Scientist: The target is a bacterial AraC family transcriptional regulator: MILERKTIGGFNIIGLSIRTDNAEGKAADHINALWQMFYEEDALSKITSRTDDTIYAVYSDYEGDHTKPYRFTIGCRVDDDSVIPDNMDLRHIPKAQYACAKARGEQPRALIEKWQEIWGSDLKRSYEVDFEIYGPDFFDPEKREVPIYLSLEAGA

The starting design is a 63-residue minibinder: MEEELTPEEKVILTKILAVFEIKLKRYAEEHGIDKKKAMKKFKKVQKENIDAEAFRKFLESLK

A model of the two together, with the target as the first chain:
Amino acid sequence: MILERKTIGGFNIIGLSIRTDNAEGKAADHINALWQMFYEEDALSKITSRTDDTIYAVYSDYEGDHTKPYRFTIGCRVDDDSVIPDNMDLRHIPKAQYACAKARGEQPRALIEKWQEIWGSDLKRSYEVDFEIYGPDFFDPEKREVPIYLSLEAGA
Amino acid sequence: MEEELTPEEKVILTKILAVFEIKLKRYAEEHGIDKKKAMKKFKKVQKENIDAEAFRKFLESLK
Repeated sequence: MILERKTIGGFNIIGLSIRTDNAEGKAADHINALWQMFYEEDALSKITSRTDDTIYAVYSDYEGDHTKPYRFTIGCRVDDDSVIPDNMDLRHIPKAQYACAKARGEQPRALIEKWQEIWGSDLKRSYEVDFEIYGPDFFDPEKREVPIYLSLEAGA
Repeated sequence: MEEELTPEEKVILTKILAVFEIKLKRYAEEHGIDKKKAMKKFKKVQKENIDAEAFRKFLESLK
């Protein structure tokens, strides 16, 4: 699998977080519950410092690779580090060169297939931070795109 | 077989649906549409394969 390399300047996300792992469907239950909470508690509206309504899904604080515990965050980009809502966390996305995979087409199948390609690849992931972007391109019928950014080992 | 998706695939489907539901909530607020009624309609027509064009058509049907 050959992916475009993209340099991203650092930025911050405020959102809801949970610690989880992929053992025996645990991540599925925890992540589903976190997305449901994000919707039901109107979390988007509570992130008042958000730069726009683009939603980021962030995988961070890995204890190893994807087989070990990690943190999952759903949130929005913020420019300033003003007030963090009581039940939310701030997550920093570091300035780095990332591998960028783009899940284009009919969803959710396009996103499912893209992740399957990543998991089956020999891509040298560092597991520092990975994220997905649900923004205007996702909602645009002519693009139908979710970018996936993956942290890389040095020199990968 | 009642189960068609792996746990990982279910996570992906759930987040795609949640993203569309969040956008629907914002759209309803902006256009003065009853959020609960709009969501009830959305859940009746949503499918495992949801895309931007189907969603745009759904939003247009609410006007």

What does the site look like?

Colleague: The binder's first helix lies along the target's aromatic W35, Y39, Y134, F138 and F139 and nonpolar P108, L111 and I112. Its third helix meets target F139 and P141. Charged target residues include D42, R50, D53, E132 and R144. All structures and binding effects here are model predictions, not experimental findings.

Scientist: In the binder's first helix, E8 rests against target W119 and E21 grazes target Y39. Would E8D with E21Q strengthen the predicted grip?

Colleague: No, it stays roughly where it was. D8 still reaches W119, Q21 has no steady partner, and binder D51 loses its salt bridge to target R144, apparently at little cost. The start remains the running best.

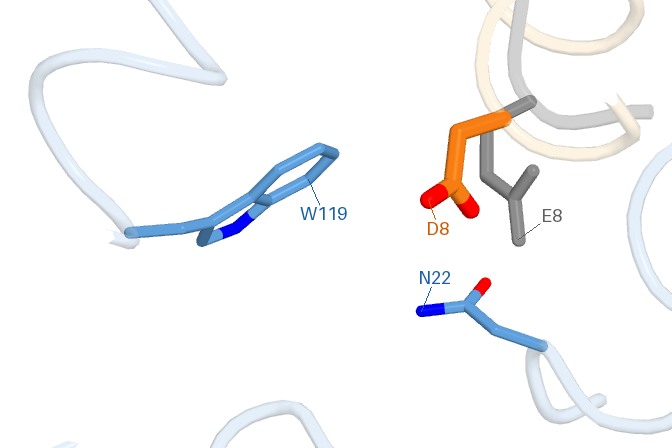
E8D near target N22 and W119, with the old side chain gray, the new one orange and target residues blue. Only one of the repeated predictions is pictured each time, with dashes for its possible hydrogen bonds; a bond that most other predictions lack is treated as absent in the text.

Scientist: Further along, binder R26 touches target L44 and forms a salt bridge with D53, though close to positive R50. Binder E29 sits near the target's like-charged D42. Does the R26A, E29M design retain less predicted affinity?

Colleague: Yes, it retains less. A26 only brushes L44, M29 skims D42 and S45, and the D51 bridge goes too. Losing arginine's reach and charge may be responsible, but the changes come together.

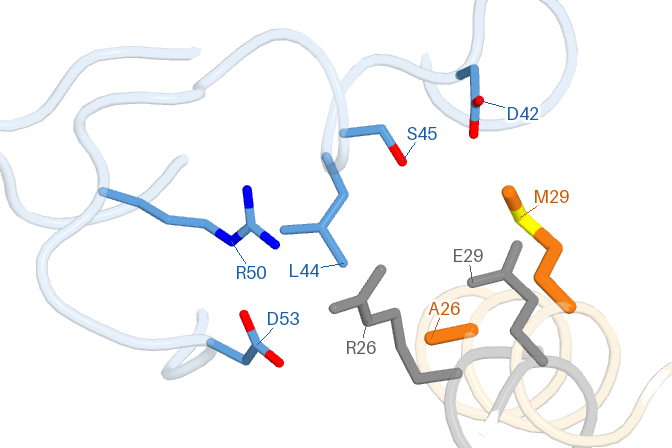
R26A and E29M beside target D42, L44, R50 and D53.

Scientist: Binder A52, in the third helix, sits against target F139 and P141. True or false: A52E would outperform the running best in predicted binding.

Colleague: False, it would underperform badly, with no reliable placement on the target. Glutamate probably brings too much bulk and charge to a snug, nonpolar spot.

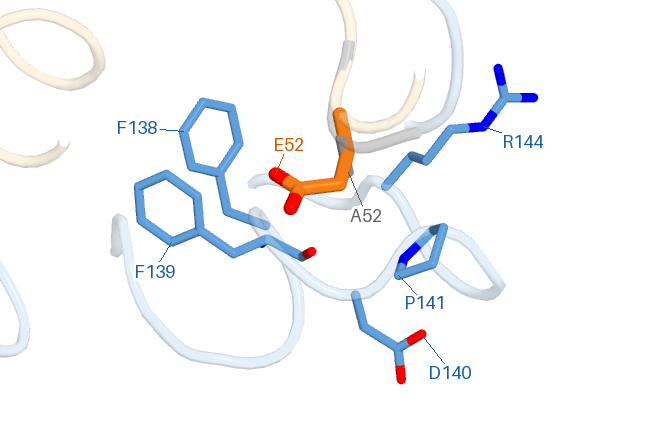
A52E among target F139, D140 and P141.

Scientist: Would A52Y, putting a ring where that alanine meets F139 and P141, be preferred?

Colleague: No, the running best is predicted to bind better. Y52 keeps both contacts, reaches target R144 and hydrogen-bonds to the F138 backbone. Binder M1 also meets target P108, while the D51 bridge is lost. The added contacts don't explain the decline, though crowding might.

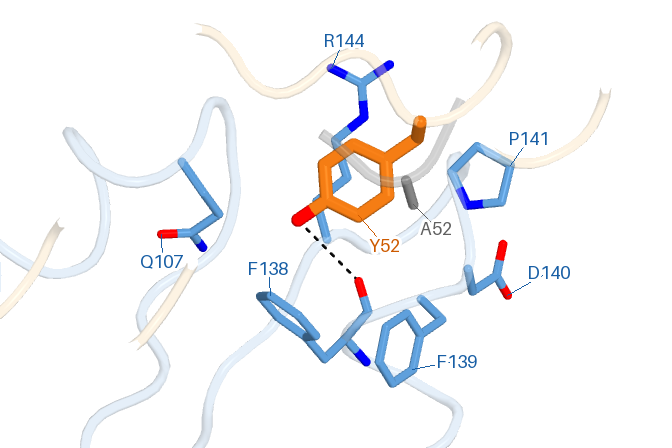
A52Y with target F138, F139, P141 and R144.

Scientist: Is A52R, with a long positive side chain at the same spot, predicted to bind more strongly?

Colleague: No, it appears to bind far more weakly and finds no dependable position. Both charges and a ring all fare worse than alanine, which suggests that space is limited and charge adds a further penalty.

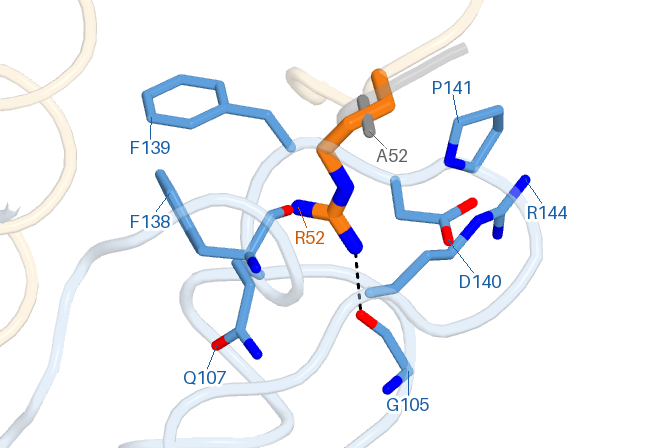
A52R near target F139, D140, P141 and R144.

Scientist: Is R26E likely to hurt, reversing the charge that pairs with target D53 beside L44?

Colleague: Yes, it likely hurts. E26 still touches L44, but now puts a negative charge against D53. Both designs lacking R26 decline, so its salt bridge probably outweighs any repulsion from target R50.

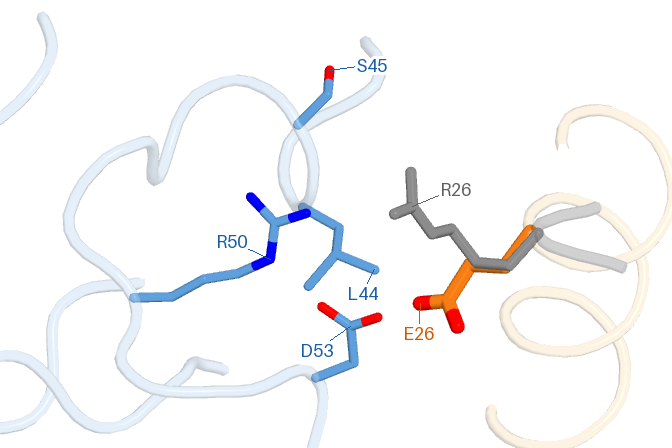
R26E facing target L44, R50 and D53.

Scientist: Early in the first helix, binder E9 lies against target I112 and hydrogen-bonds to Q116. Would E9N tighten the modelled grip?

Colleague: No, it is about unchanged. The shorter N9 keeps I112 and gives up the hydrogen bond, which seems worth little, perhaps because water can replace it. E9 stays.

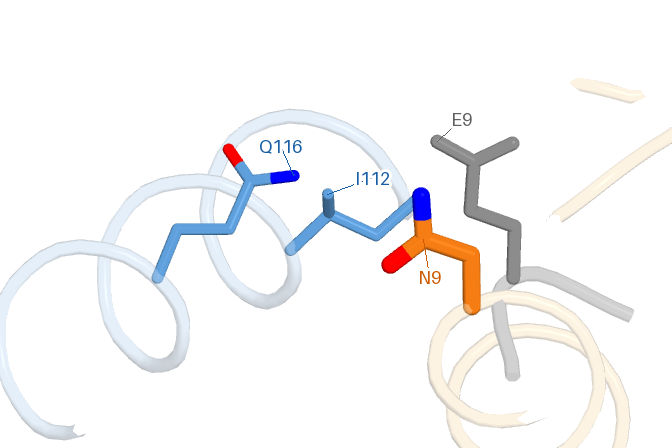
E9N next to target I112 and Q116.

Scientist: Midway along that helix, binder A18 touches target W35. Does A18E retain less predicted affinity than the running best?

Colleague: Yes, much less, and the complex has no trustworthy arrangement. A carboxylate pressed against tryptophan would probably shed water without gaining a charged partner.

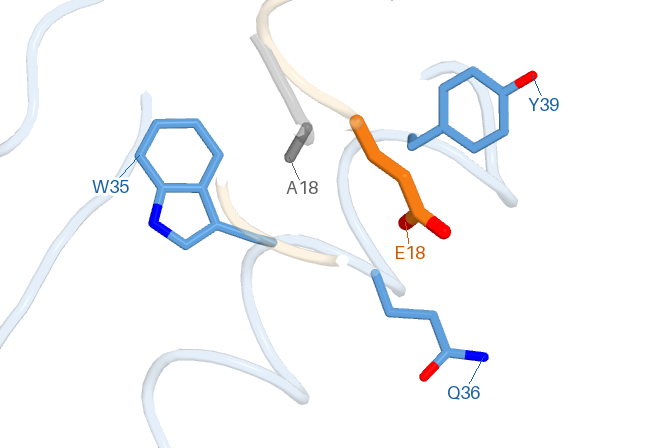
A18E by target W35, Q36 and Y39.

Scientist: Now take A18Y, again facing W35, together with K25R. Binder K25 leans on target Y39 and hydrogen-bonds to its backbone. True or false: this design would outperform the running best.

Colleague: True, it is predicted to bind better and becomes the running best. Y18 spreads across target W35, Q36 and Y39. R25 keeps the lysine's contacts and adds a salt bridge to target D42. Elsewhere, binder K15 switches its hydrogen bond from target Y59 to Y134, I12 trades W115 for P108, and I16 leaves P108. Broader aromatic contact and the new charge pair could both help, but neither change is tested alone.

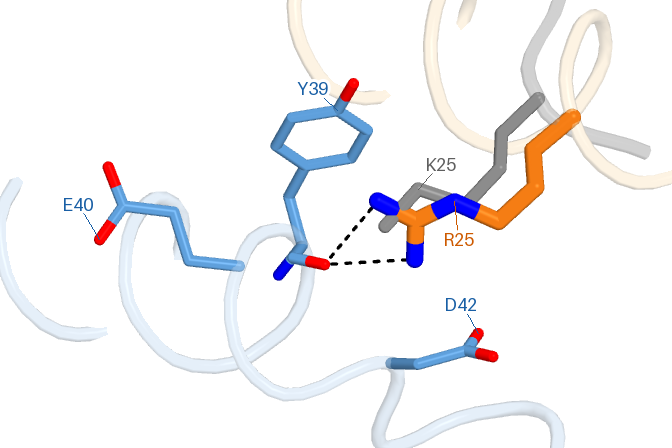
K25R alongside target Y39, E40 and D42.

Scientist: In this running best, binder E8 touches target I112, and binder I22 nestles among target W35, F38, Y39 and I55. Would E8L with I22E be preferred?

Colleague: No, the running best is predicted to bind far better, and the variant has no convincing fit. Burying a charge in I22's hydrophobic pocket is the likelier cause, though E8L may contribute.

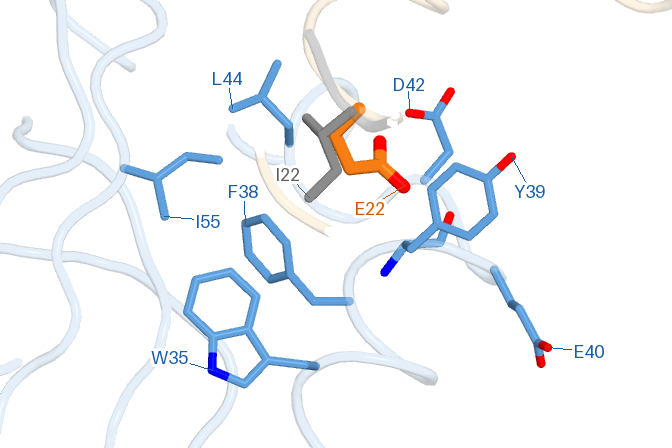
I22E, laid onto the earlier design's pose, among target W35, F38, Y39 and I55.

Scientist: Binder K15 lies against target W35 and Y134, hydrogen-bonds to Y134 and forms a salt bridge with E132. In a binder loop, N49 hydrogen-bonds to target E106. Is K15F with N49K predicted to bind more strongly?

Colleague: No, it appears far weaker, and its placement is uncertain. Phenylalanine might suit the neighboring rings, but it cannot pair with E132 or supply that hydrogen bond. This is a plausible cause, although N49K's share is unknown.

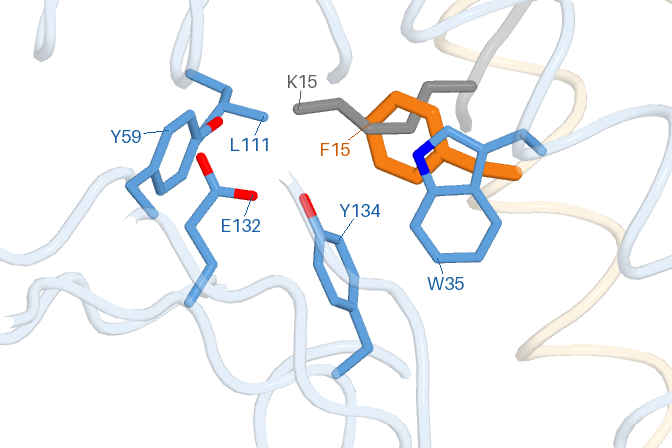
K15F amid target W35, E132 and Y134.

Scientist: Binder E8 touches target I112, and binder L13 touches target P108. Are E8K and L13Y likely to hurt the interaction?

Colleague: No, it probably stays the same, and neither is kept. K8 turns to target W119 while Y13 stays on P108. Both positions seem to have room for different chemistry.

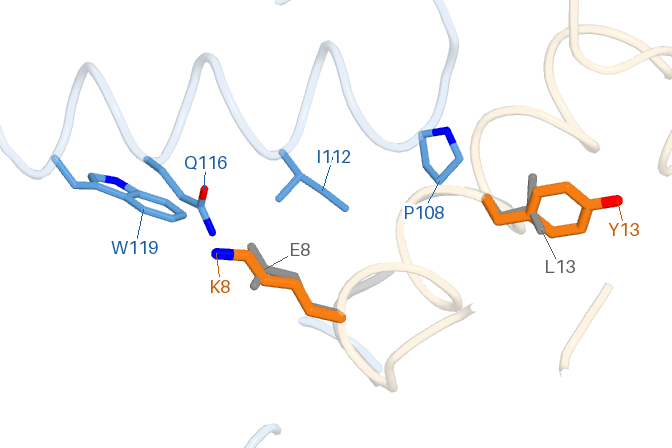
E8K and L13Y near target P108, I112 and W119.

Scientist: Binder F20 rests on target F138 and F139. Would F20L strengthen the predicted hold?

Colleague: No, it remains about level, so F20 stays. L20 meets both rings, although binder V19 loses touch with F139. A nonpolar side chain seems sufficient, aromatic or not.

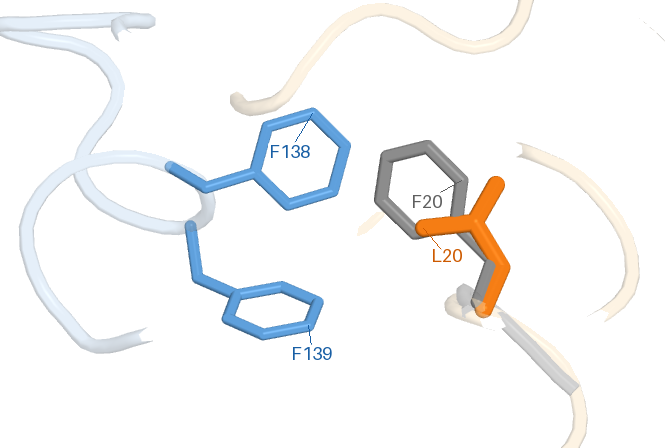
F20L against target F138 and F139.

Scientist: E8N changes the binder's contact with target I112, and Y18E replaces the ring spanning target W35, Q36 and Y39. Does this design retain less predicted affinity?

Colleague: Yes, far less, with no credible docked arrangement. Glutamate at 18 does similar damage alone in the starting design, so it is the main suspect. Since tyrosine fits there, charge looks like the problem rather than size.

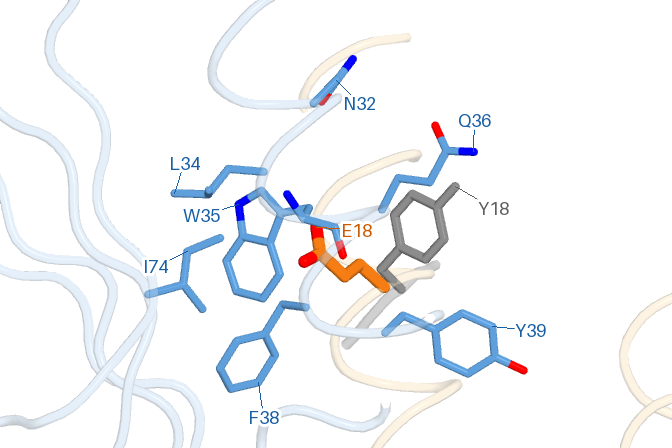
Y18E, laid onto the earlier design's pose, by target W35, Q36 and Y39.

Scientist: Binder K23 lies along target F139. True or false: K23R would outperform the running best.

Colleague: False, the two are predicted to roughly tie, and K23 stays. R23 makes the same contact, and presumably either long, positive side chain can cover the ring.

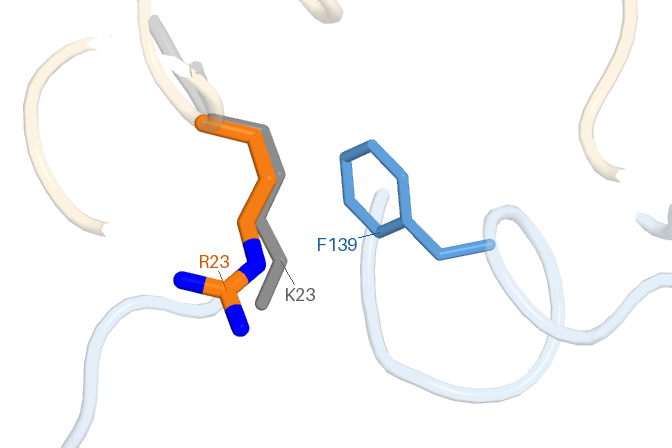
K23R beside target F139.

Scientist: In the running best, the binder's loop residue D51 only grazes target R144. Would D51N be preferred?

Colleague: No, neither is predicted to bind better, so D51 stays. N51 makes just a glancing contact with target E106. The charge seems dispensable here, which fits a salt bridge that comes and goes between designs.

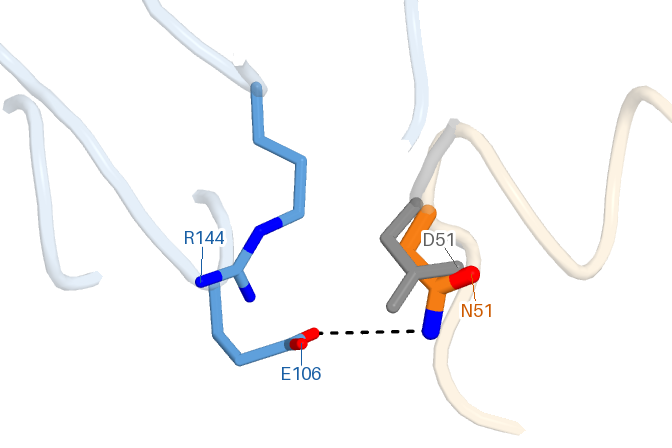
D51N near target E106 and R144.

Scientist: In the third helix, binder E53 touches target P141. Is E53Q predicted to bind more strongly?

Colleague: Yes, it appears stronger and becomes the running best. Q53 keeps P141, hydrogen-bonds to its backbone and reaches target R144. Glutamine's amide can donate a hydrogen bond to a backbone carbonyl, as charged glutamate cannot, which may explain the gain. Binder I16 also reaches target Y134, and binder I50 makes a backbone hydrogen bond with Q107, though D51 nears the like-charged target E106.

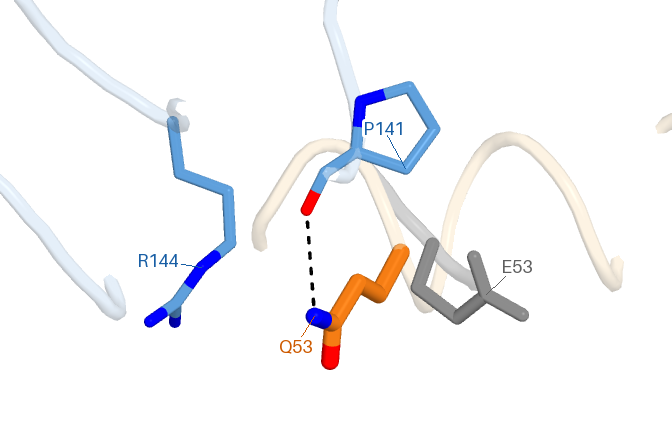
E53Q with target P141 and R144.

Scientist: Binder I16 sits among target Q107, L111, Y134 and F138, and binder E8 still touches I112. Are E8F and I16D likely to hurt?

Colleague: Yes, they likely hurt badly, leaving no well-defined complex. Aspartate would put a short, charged group into a mostly nonpolar hollow. That is the probable cause, though E8F isn't tested separately.

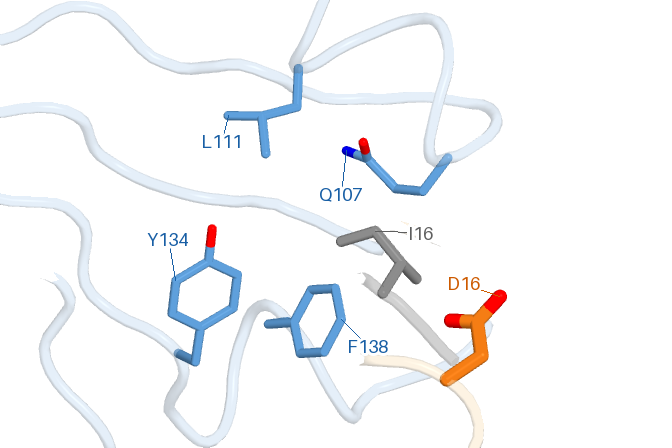
I16D among target Q107, L111, Y134 and F138.

Scientist: Which design is best overall?

Colleague: The one carrying A18Y, K25R and E53Q. It is predicted to bind far better than the start, with a confidently modelled interface. Its sequence is: MEEELTPEEKVILTKILYVFEIKLRRYAEEHGIDKKKAMKKFKKVQKENIDAQAFRKFLESLK

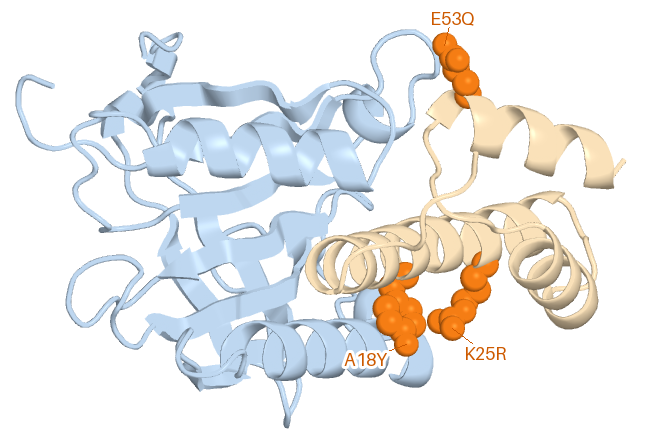
The final complex, with the target pale blue, the binder pale orange and the side chains that differ from the start as orange spheres.

Scientist: What does this target want from a binder?

Colleague: The predictions favor a nonpolar face on the binder's first helix, with I12, I16, V19 and I22 against the target's aromatic and aliphatic side chains, tyrosine at 18 over W35 and Y39, and phenylalanine or leucine at 20. They favor positive residues opposite the target's acids: K15 with E132, R25 with D42 and R26 with D53. The support for 15, 16, 22, 25 and Y18 comes from paired changes, and that for 12 and 19 from contacts alone.

On the third helix, they favor a small alanine at 52 and glutamine at 53, donating a hydrogen bond to the target's P141 backbone. Positions 9, 13, 21, 23 and 51 tolerate the changes tried, and 8 accepts aspartate or lysine. The predictions argue against bulk or charge at 52, an acid at 18 or 26, and probably also an acid at 16 or 22 or the loss of K15.